User: The target is a winged helix-turn-helix transcriptional regulator.

Target sequence: MNTDVFAAVANPTRREILEAVRDEPRSVTELTALFDLSRPAVSEHLRILRLAGLVREEPQGQRRIYHLEPAPLAELGEWLHPFERYWRDRLGDLARTLDDITEPDTEAQPDTATEHETRPRNGDQR

Starting nanobody, numbered sequentially along the chain: EVQLVESGGGLVQAGGSLRLSCVASGIPLMFYANAWYRQPPGNERDWVATIIGSTTEYADSVKGRFTVSRDNAKNTLYLQMNSLEPEDTATYYCWDDSGNIWGQGTLVTVSS

A model of the two together, with the target as the first chain:
């Protein structure tokens, strides 16, 4: 049974859950503590992710441990691939611009579009 | 603001049927996942059913008796409950993915 991977990852909380289980397998109790959400809410997010094939549950006694299943994320990558031309061309334009600038000798600063992870996630906890 | 309002609960005899409604405002339900949960008196809230797109899943205790559905024109989530049993007595809550919110609940009492 397949659900829409795009819908599954559209929710910011589910993206954070995926990141947490990417780092290591997690129980519902651990995720509840990490996100300050009720246990039923965490359980429902995990059900949505499981139905999309993005996590699998492993029984461990009375606990269930959730593991990342990254393969369905390939659908997102395949969808994005044709759109890379729109920003790939801009990178080519930038490279030509930098070559023109660096033809003089000294002010070669490759400082365009620096991508720092300086922001916490917006859309965090509702 | 996203708000959820459940209705349709009440007292019903065993073997009877009820249809619960959950009306959402603020966002269309079709774009997100929705679920029904229930809280029996003195107990924890239990999962009942989930709908994502056209995919549905049910707790074993309600399979074949309950049906979850959505109506786009009314922005409403439904739970059709048939062949009700006293063990189905609970406050029923709807849940919305986008707001990660619950409604206030609607009480269903099934008398034997």
């Amino acid at each position: 049974m397949n659900t829409d991977v795009f819908a599954a990852v559209a929710n910011p909380t589910r993206r954070e859950i995926l990141e947490a289980v990417r780092d290591e397998p997690r129980s519902v109790t651990e995720l509840t503590a990490l996100f300050d959400l009720s246990r039923p809410a965490v359980s429902e997010h995990l059900r949505i992710l499981r139905l999309a094939g993005l996590v699998r549950e492993e029984p461990q006694g009375q606990r269930r441990i959730y593991h990342l299943e990254p393969a369905p994320l390939a659908e997102l990558g395949e969808w994005l691939h044709p759109f890379e031309r729109y920003w790939r061309d801009r990178l080519g334009d930038l490279a030509r611009t930098l070559d023109d600038i660096t033809e003089p000798d000294t002010e070669a600063q490759p400082d365009t579009a620096t991508e720092h992870e300086t922001r916490p996630r917006n859309g965090d906890q509702r | 603001e996203v708000q959820l309002v459940e209705s349709g609960g009440g007292l019903v005899q065993a073997g009877g049927s009820l249809r619960l409604s959950c009306v959402a405002s603020g966002i269309p339900l079709m774009f997100y996942a929705n679920a029904w949960y229930r809280q029996p008196p003195g107990n924890e809230r239990d999962w009942v059913a989930t709908i994502i797109g056209s995919t549905t899943e049910y707790a074993d205790s309600v399979k074949g008796r309950f049906t979850v559905s959505r109506d786009n024109a009314k922005n409403t989530l439904y739970l059709q409950m048939n062949s009700l049993e006293p063990e189905d007595t609970a406050t029923y809550y709807c849940w919305d993915d986008s707001g990660n919110i619950w409604g206030q609940g609607t009480l269903v009492t099934v008398s034997s």

Reply: Every structure and every effect on binding here is a computed prediction, not a measurement.

User: What does W95Y+S98N+G99V do to the binder?

Reply: W95 in CDR3 rests against the target's E44, H45 and I48, while S98 and G99 make no lasting contact. The variant is predicted to be very harmful, and it has no reliable binding pose. Tyrosine may cover too little of that helix, though the other edits could also distort the loop.

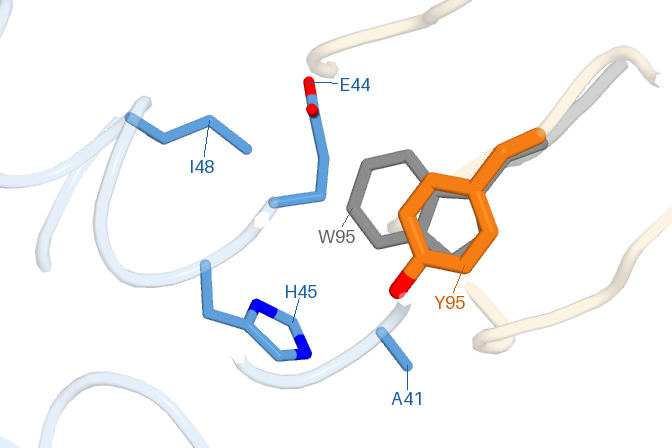
W95Y near the target's E44, H45 and I48, with the old side chain gray, the new one orange and target residues blue. Here and below, any dashes link polar atoms that lie close in one sampled model; the text counts only contacts that most of the models share.

User: How about T55S+D97N?

Reply: T55 in CDR2 grazes the target's M1 and N2. D97 in CDR3 hydrogen-bonds to the target's N11 and forms a salt bridge with its R14. Together the edits are predicted to be strongly harmful, leaving the binder's placement uncertain. Asparagine keeps aspartate's shape without its charge, so losing the salt bridge is a likely cause.

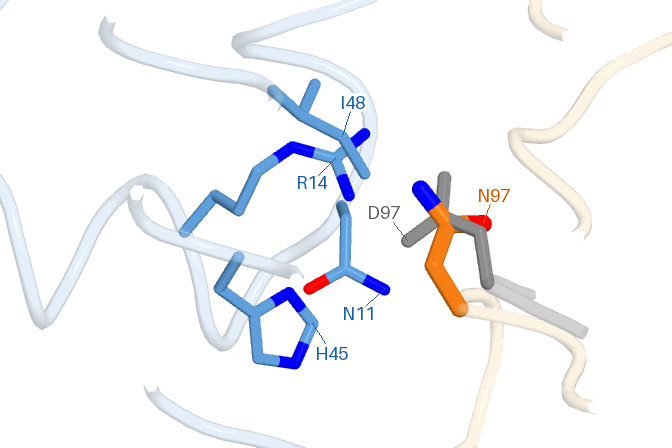
D97N with the target's N11 and R14.

User: And A35P+W95F?

Reply: A35 in CDR1 lies against the target's E44, which W95 also covers. The prediction is that this pair is harmful, with no dependable pose. Proline could disturb the strand carrying position 35, and phenylalanine offers less surface than tryptophan.

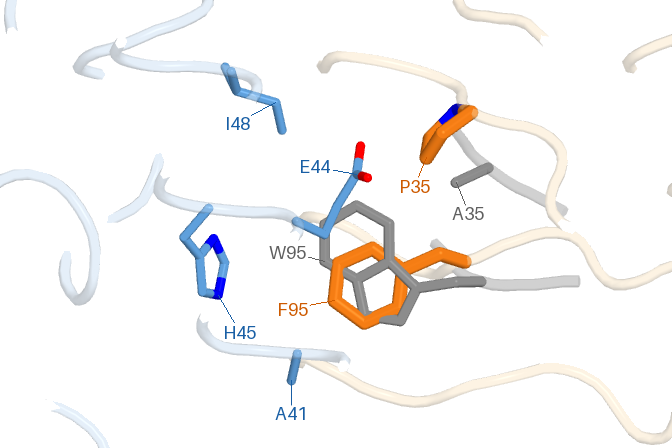
A35P+W95F beside the target's E44, H45 and I48.

User: What about A35H alone?

Reply: This replaces the small methyl group facing the target's E44. It is predicted to be very harmful, and no clear binding arrangement emerges. There is probably too little room for a histidine ring.

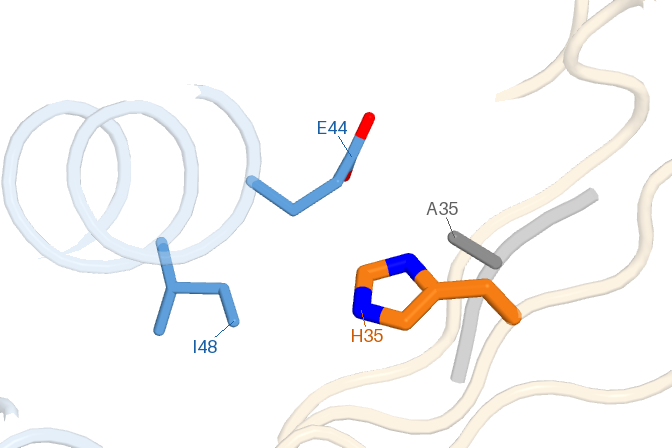
A35H with the target's E44 and I48.

User: What happens with D97N+N100L?

Reply: D97 pairs with the target's R14, while N100 in CDR3 only brushes the target's L37, A41 and H45. This combination is predicted to do great harm, and the complex becomes uncertain. Both variants containing D97N fare badly, which points toward the missing charge, although neither isolates it.

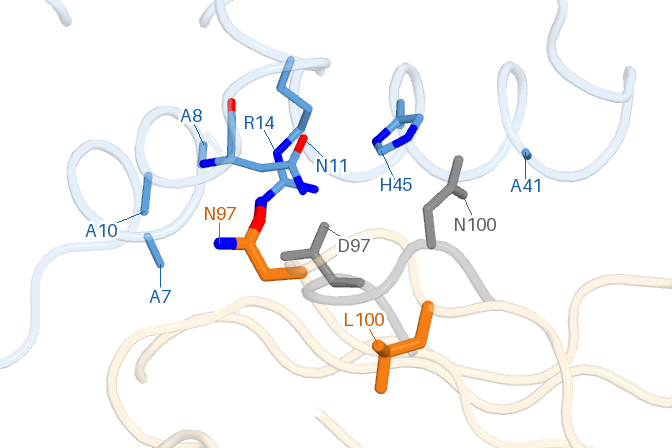
D97N+N100L near the target's N11, R14, A41 and H45.

User: How does A33E+W95R+G99D fare?

Reply: A33 in CDR1 and W95 both touch the target's I48, while G99 has no steady partner. The set is predicted to be highly harmful, with no trustworthy pose. Placing charged side chains against a nonpolar isoleucine probably costs both packing and the water that normally surrounds those charges.

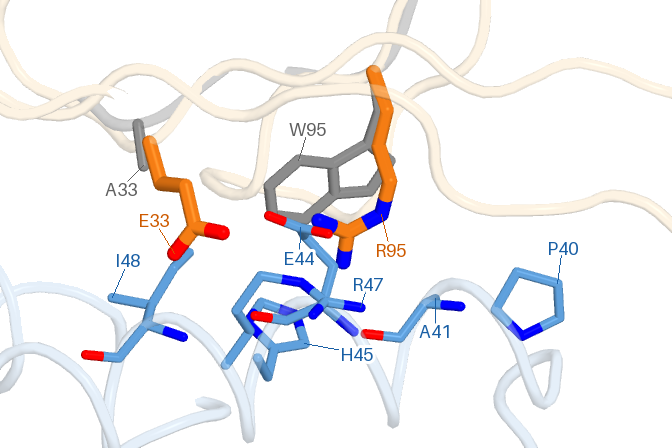
A33E+W95R laid onto the earlier pose, with the target's E44, H45 and I48.

User: What about E57R+N100R?

Reply: E57 in CDR2 forms a salt bridge with the target's R50 and leans on its L51, while N100 makes only glancing contact. These edits are predicted to be very harmful, and the binder finds no convincing position. Arginine at 57 may be repelled by the target's R47 and R50, though N100R could contribute.

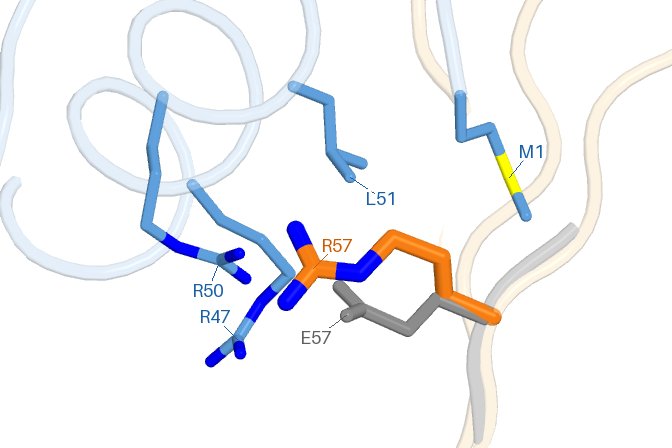
E57R laid onto the earlier pose, with the target's R47, R50 and L51.

User: And E57D?

Reply: This shortens the acid that meets the target's R50 and L51. It is predicted to be harmless but no better, so the starting design remains the baseline. D57 keeps both contacts, suggesting that either acid can reach. Elsewhere, the binder's T55 gains a hydrogen bond to the target's D4, while the binder's Y37 loses one to the backbone of the target's P40.

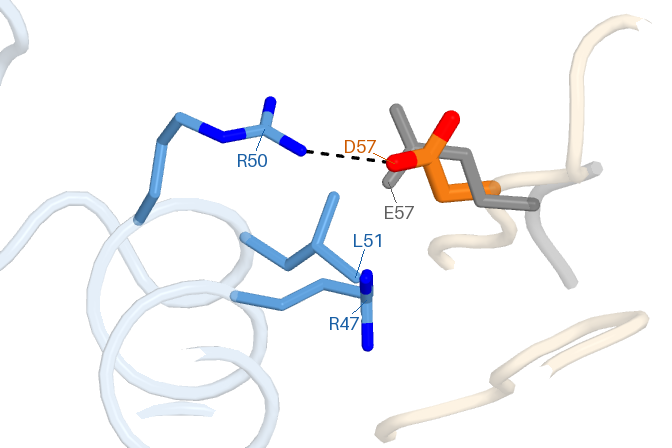
E57D with the target's R47, R50 and L51.

User: What does E57P+D97E do?

Reply: It alters both salt-bridging residues: E57, facing the target's R50, and D97, facing its R14 and N11. The pair is predicted to be helpful and becomes the baseline. P57 gives up the salt bridge and lies against the target's M1 and L51. E97 keeps the bridge to R14 and a backbone hydrogen bond to N11. The binder's N100 now hydrogen-bonds to the target's T13 and touches its L37, while the binder's A33 leaves the target's I48. The new contacts may outweigh the losses, but neither edit can take the credit alone.

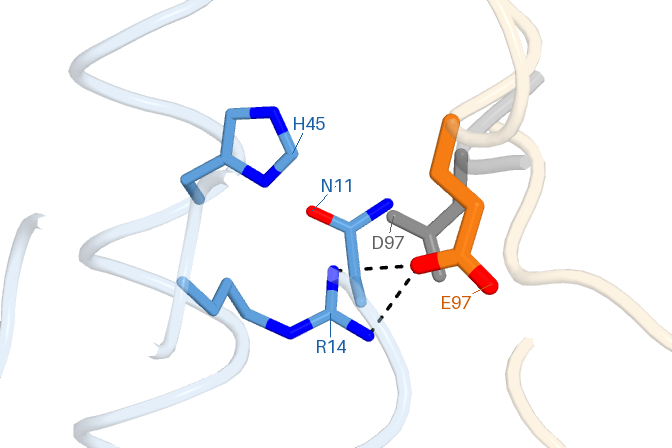
D97E with the target's N11, R14 and H45.

User: How about I52L?

Reply: In this baseline, I52 in CDR2 sits against the target's T3 and A7. The swap is predicted to be harmful. L52 keeps only T3, and a new hydrogen bond from the binder's W102 to the target's S38 apparently does not compensate. Leucine branches farther from the backbone, which may fit this particular pose less well.

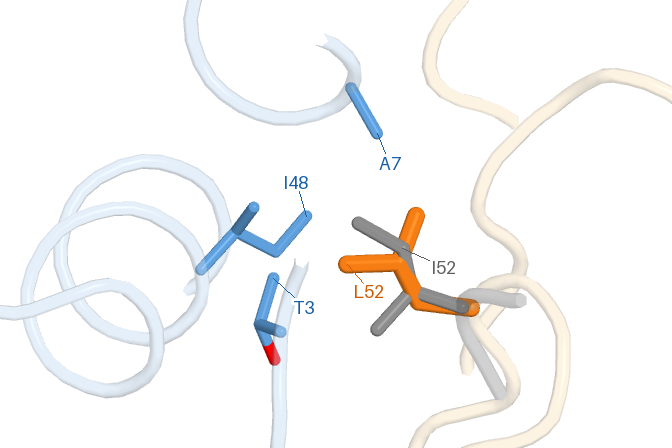
I52L with the target's T3, A7 and I48.

User: And T50A+T55P+E97R?

Reply: T50 in CDR2 hydrogen-bonds to the target's E44, T55 touches the target's M1, and E97 pairs with the target's R14. Predictions rate the trio as very harmful, with no settled pose. Alanine removes the hydroxyl, proline constrains the loop and arginine brings like charges together, so any of them could be responsible.

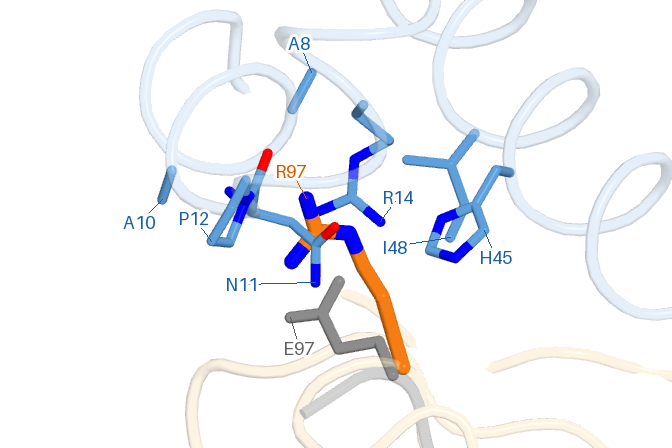
E97R laid onto the earlier pose, with the target's N11, R14 and H45.

User: What happens with I52L+P57D+E97D?

Reply: I52 touches the target's T3 and A7, P57 its M1 and L51, and E97 its N11 and R14. This variant is predicted to be helpful, making it the new baseline. The binder shifts, and L52 settles against the target's D4, L51 and A52. D57 restores the salt bridge to the target's R50, while D97 keeps the one to R14 and trades N11 for I48. The binder's A33 also regains the target's I48. Since I52L alone is unfavorable in the previous baseline, its value probably depends on the accompanying edits and the pose.

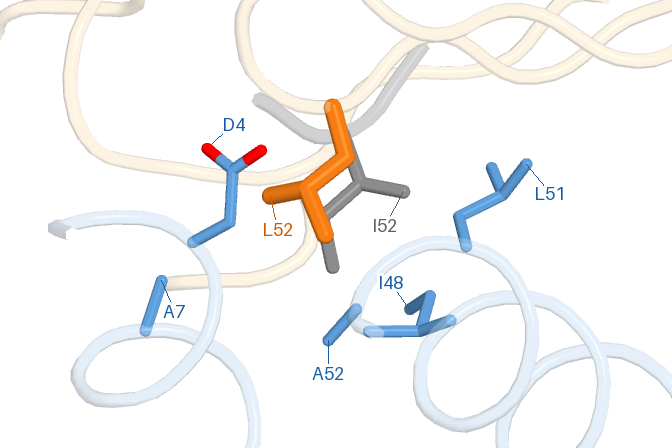
I52L with the old binder laid onto the new pose, near the target's D4, L51 and A52.

User: What about A35G?

Reply: A35 now only skims the target's E44. Removing its methyl group is predicted to be harmful. G35 has no stable contact, and the binder's T50 loses its hydrogen bond to the target's E44 and its contact with R47, although the binder's G53 gains a backbone hydrogen bond to the target's D4. Alanine may help hold the neighboring residues in place.

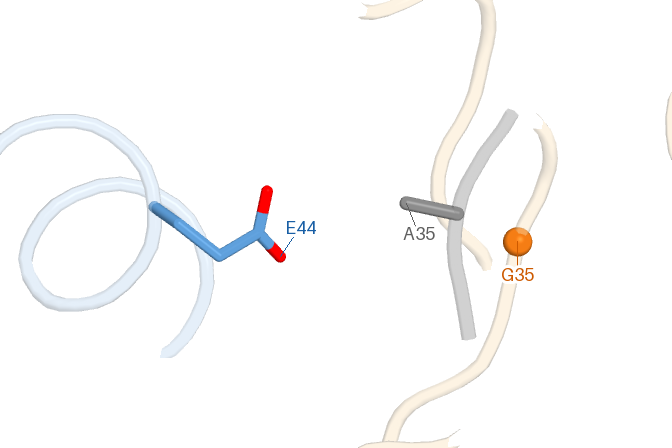
A35G with the target's E44.

User: How does A33G+T50Y fare?

Reply: A33 touches the target's I48, while T50 hydrogen-bonds to the target's E44 and nestles against its R47 and L51. Substantial harm is predicted, and the pose can no longer be trusted. Tyrosine is probably too bulky for threonine's place, and glycine removes a nonpolar contact.

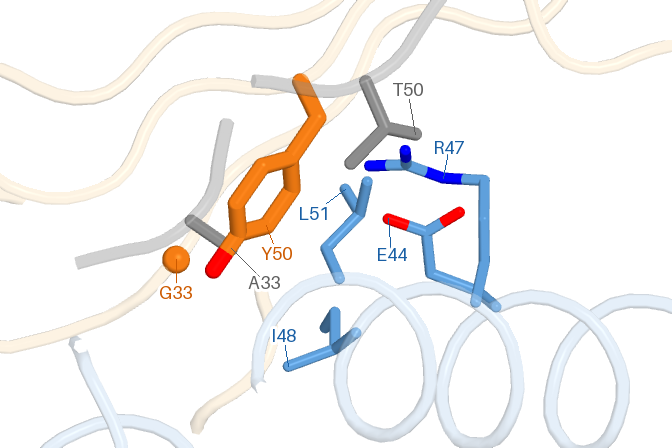
A33G+T50Y with the target's E44, R47, I48 and L51.

User: And T56N+D57E+D97G?

Reply: T56 in CDR2 grazes the target's L51, D57 pairs with its R50, and D97 meets its R14 and I48. The variant is predicted to be strongly harmful, with no well-defined complex. Glutamate at 57 is tolerated in the starting design, so stripping away the acid at 97 is the likelier cause.

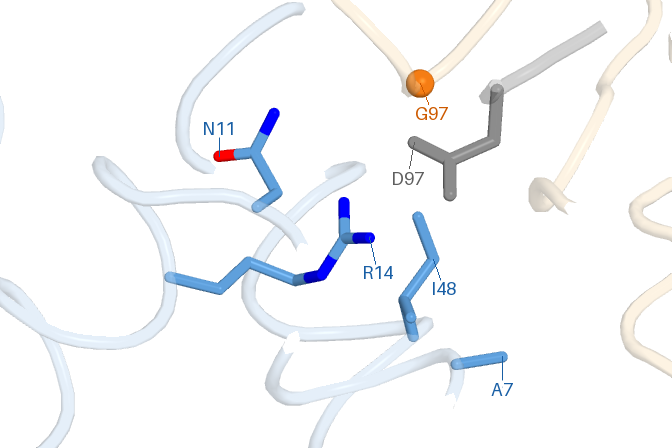
D97G with the target's N11, R14 and I48.

User: What does L52I+T56G do?

Reply: L52 lies against the target's D4, L51 and A52, while T56 just reaches L51. This pair is predicted to be very harmful. I52 keeps the target's D4 and L51, exchanging A52 for A7 and A8, and G56 still skims L51. These contacts do not explain so large a drop, though glycine might loosen CDR2.

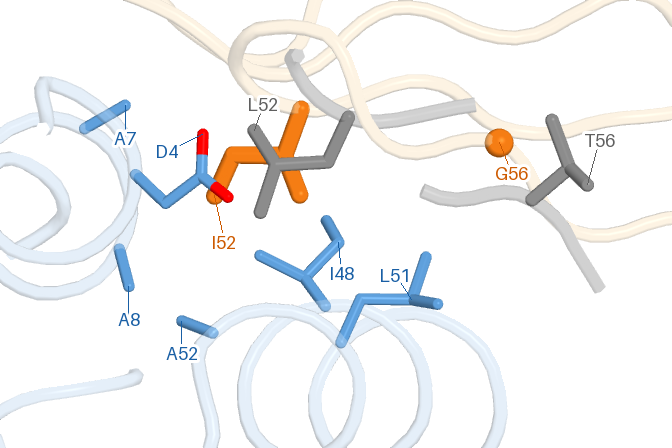
L52I+T56G with the target's D4, A7, A8, L51 and A52.

User: How about L52Y+G53S+D97N?

Reply: L52 sits among the target's D4, L51 and A52, G53 in CDR2 brushes D4, and D97 pairs with the target's R14. The three are predicted to be highly harmful together, leaving no credible pose. Larger side chains may crowd CDR2, and position 97 again loses its charge.

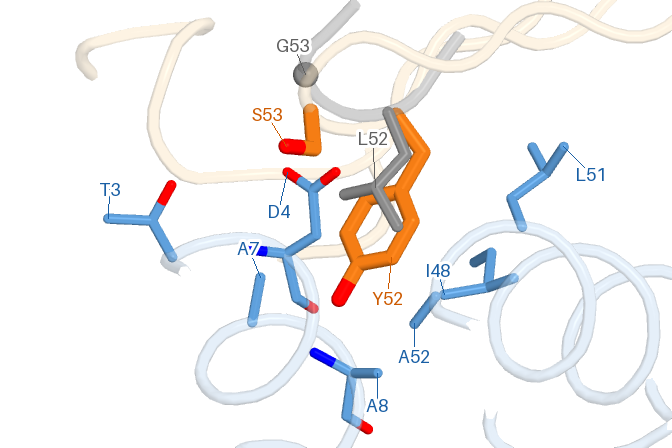
L52Y+G53S laid onto the earlier pose, with the target's D4, L51 and A52.

User: And T55N?

Reply: T55 rests on the target's L51. This edit is predicted to be helpful and joins the baseline. N55 keeps that contact and adds hydrogen bonds to the target's D4 and the backbone of L51. Its longer amide side chain probably reaches partners that threonine cannot in this pose.

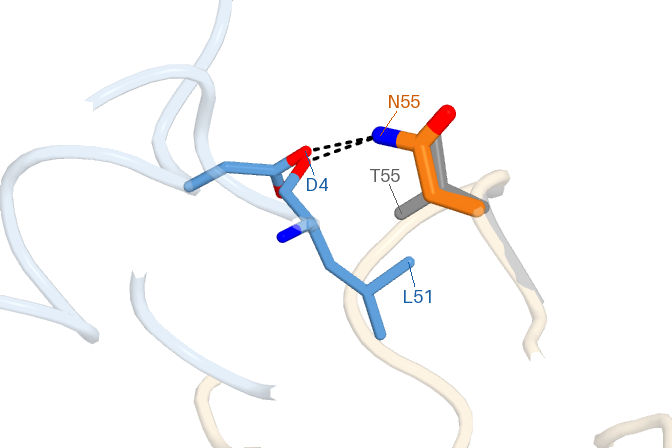
T55N with the target's D4 and L51.

User: Which design is best overall, and what does this target want?

Reply: The best carries I52L+T55N+E57D relative to the start. It is predicted to bind much better, with a confidently modelled interface.

Final sequence: EVQLVESGGGLVQAGGSLRLSCVASGIPLMFYANAWYRQPPGNERDWVATILGSNTDYADSVKGRFTVSRDNAKNTLYLQMNSLEPEDTATYYCWDDSGNIWGQGTLVTVSS

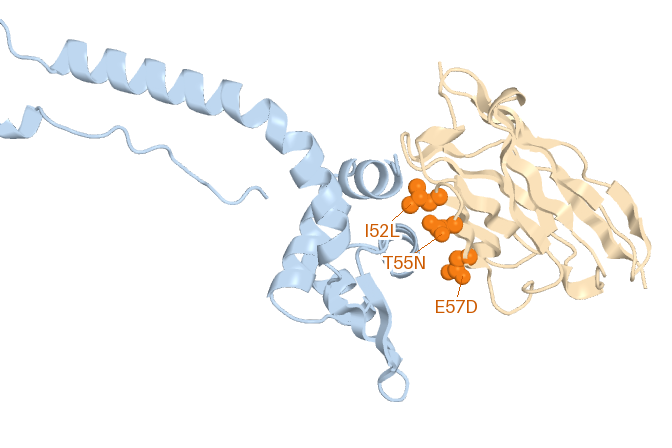
The whole final complex, with the target pale blue, the binder pale orange and the side chains that differ from the start as orange spheres.

The predictions favor a binder that covers the target's helix from E44 to A52. The binder's W95 and A33 provide nonpolar cover for the target's I48, the binder's W47 lies against the target's R47, and the binder's Y37 and T50 hydrogen-bond to the target's E44. Binder position 35 does best as alanine.

They also favor an acid at binder position 97, facing the target's R14. Every variant without one fares badly, though each carries other edits. An acid at 57 suits the target's R50 but is less essential, since proline works in one combination. In the final pose, leucine at 52 and asparagine at 55 suit the surface around the target's D4 and L51.

The predictions argue against positive charges facing the target's arginines, bulky residues at binder positions 35 and 50, and replacing W95, although among these only the effect at 35 is isolated.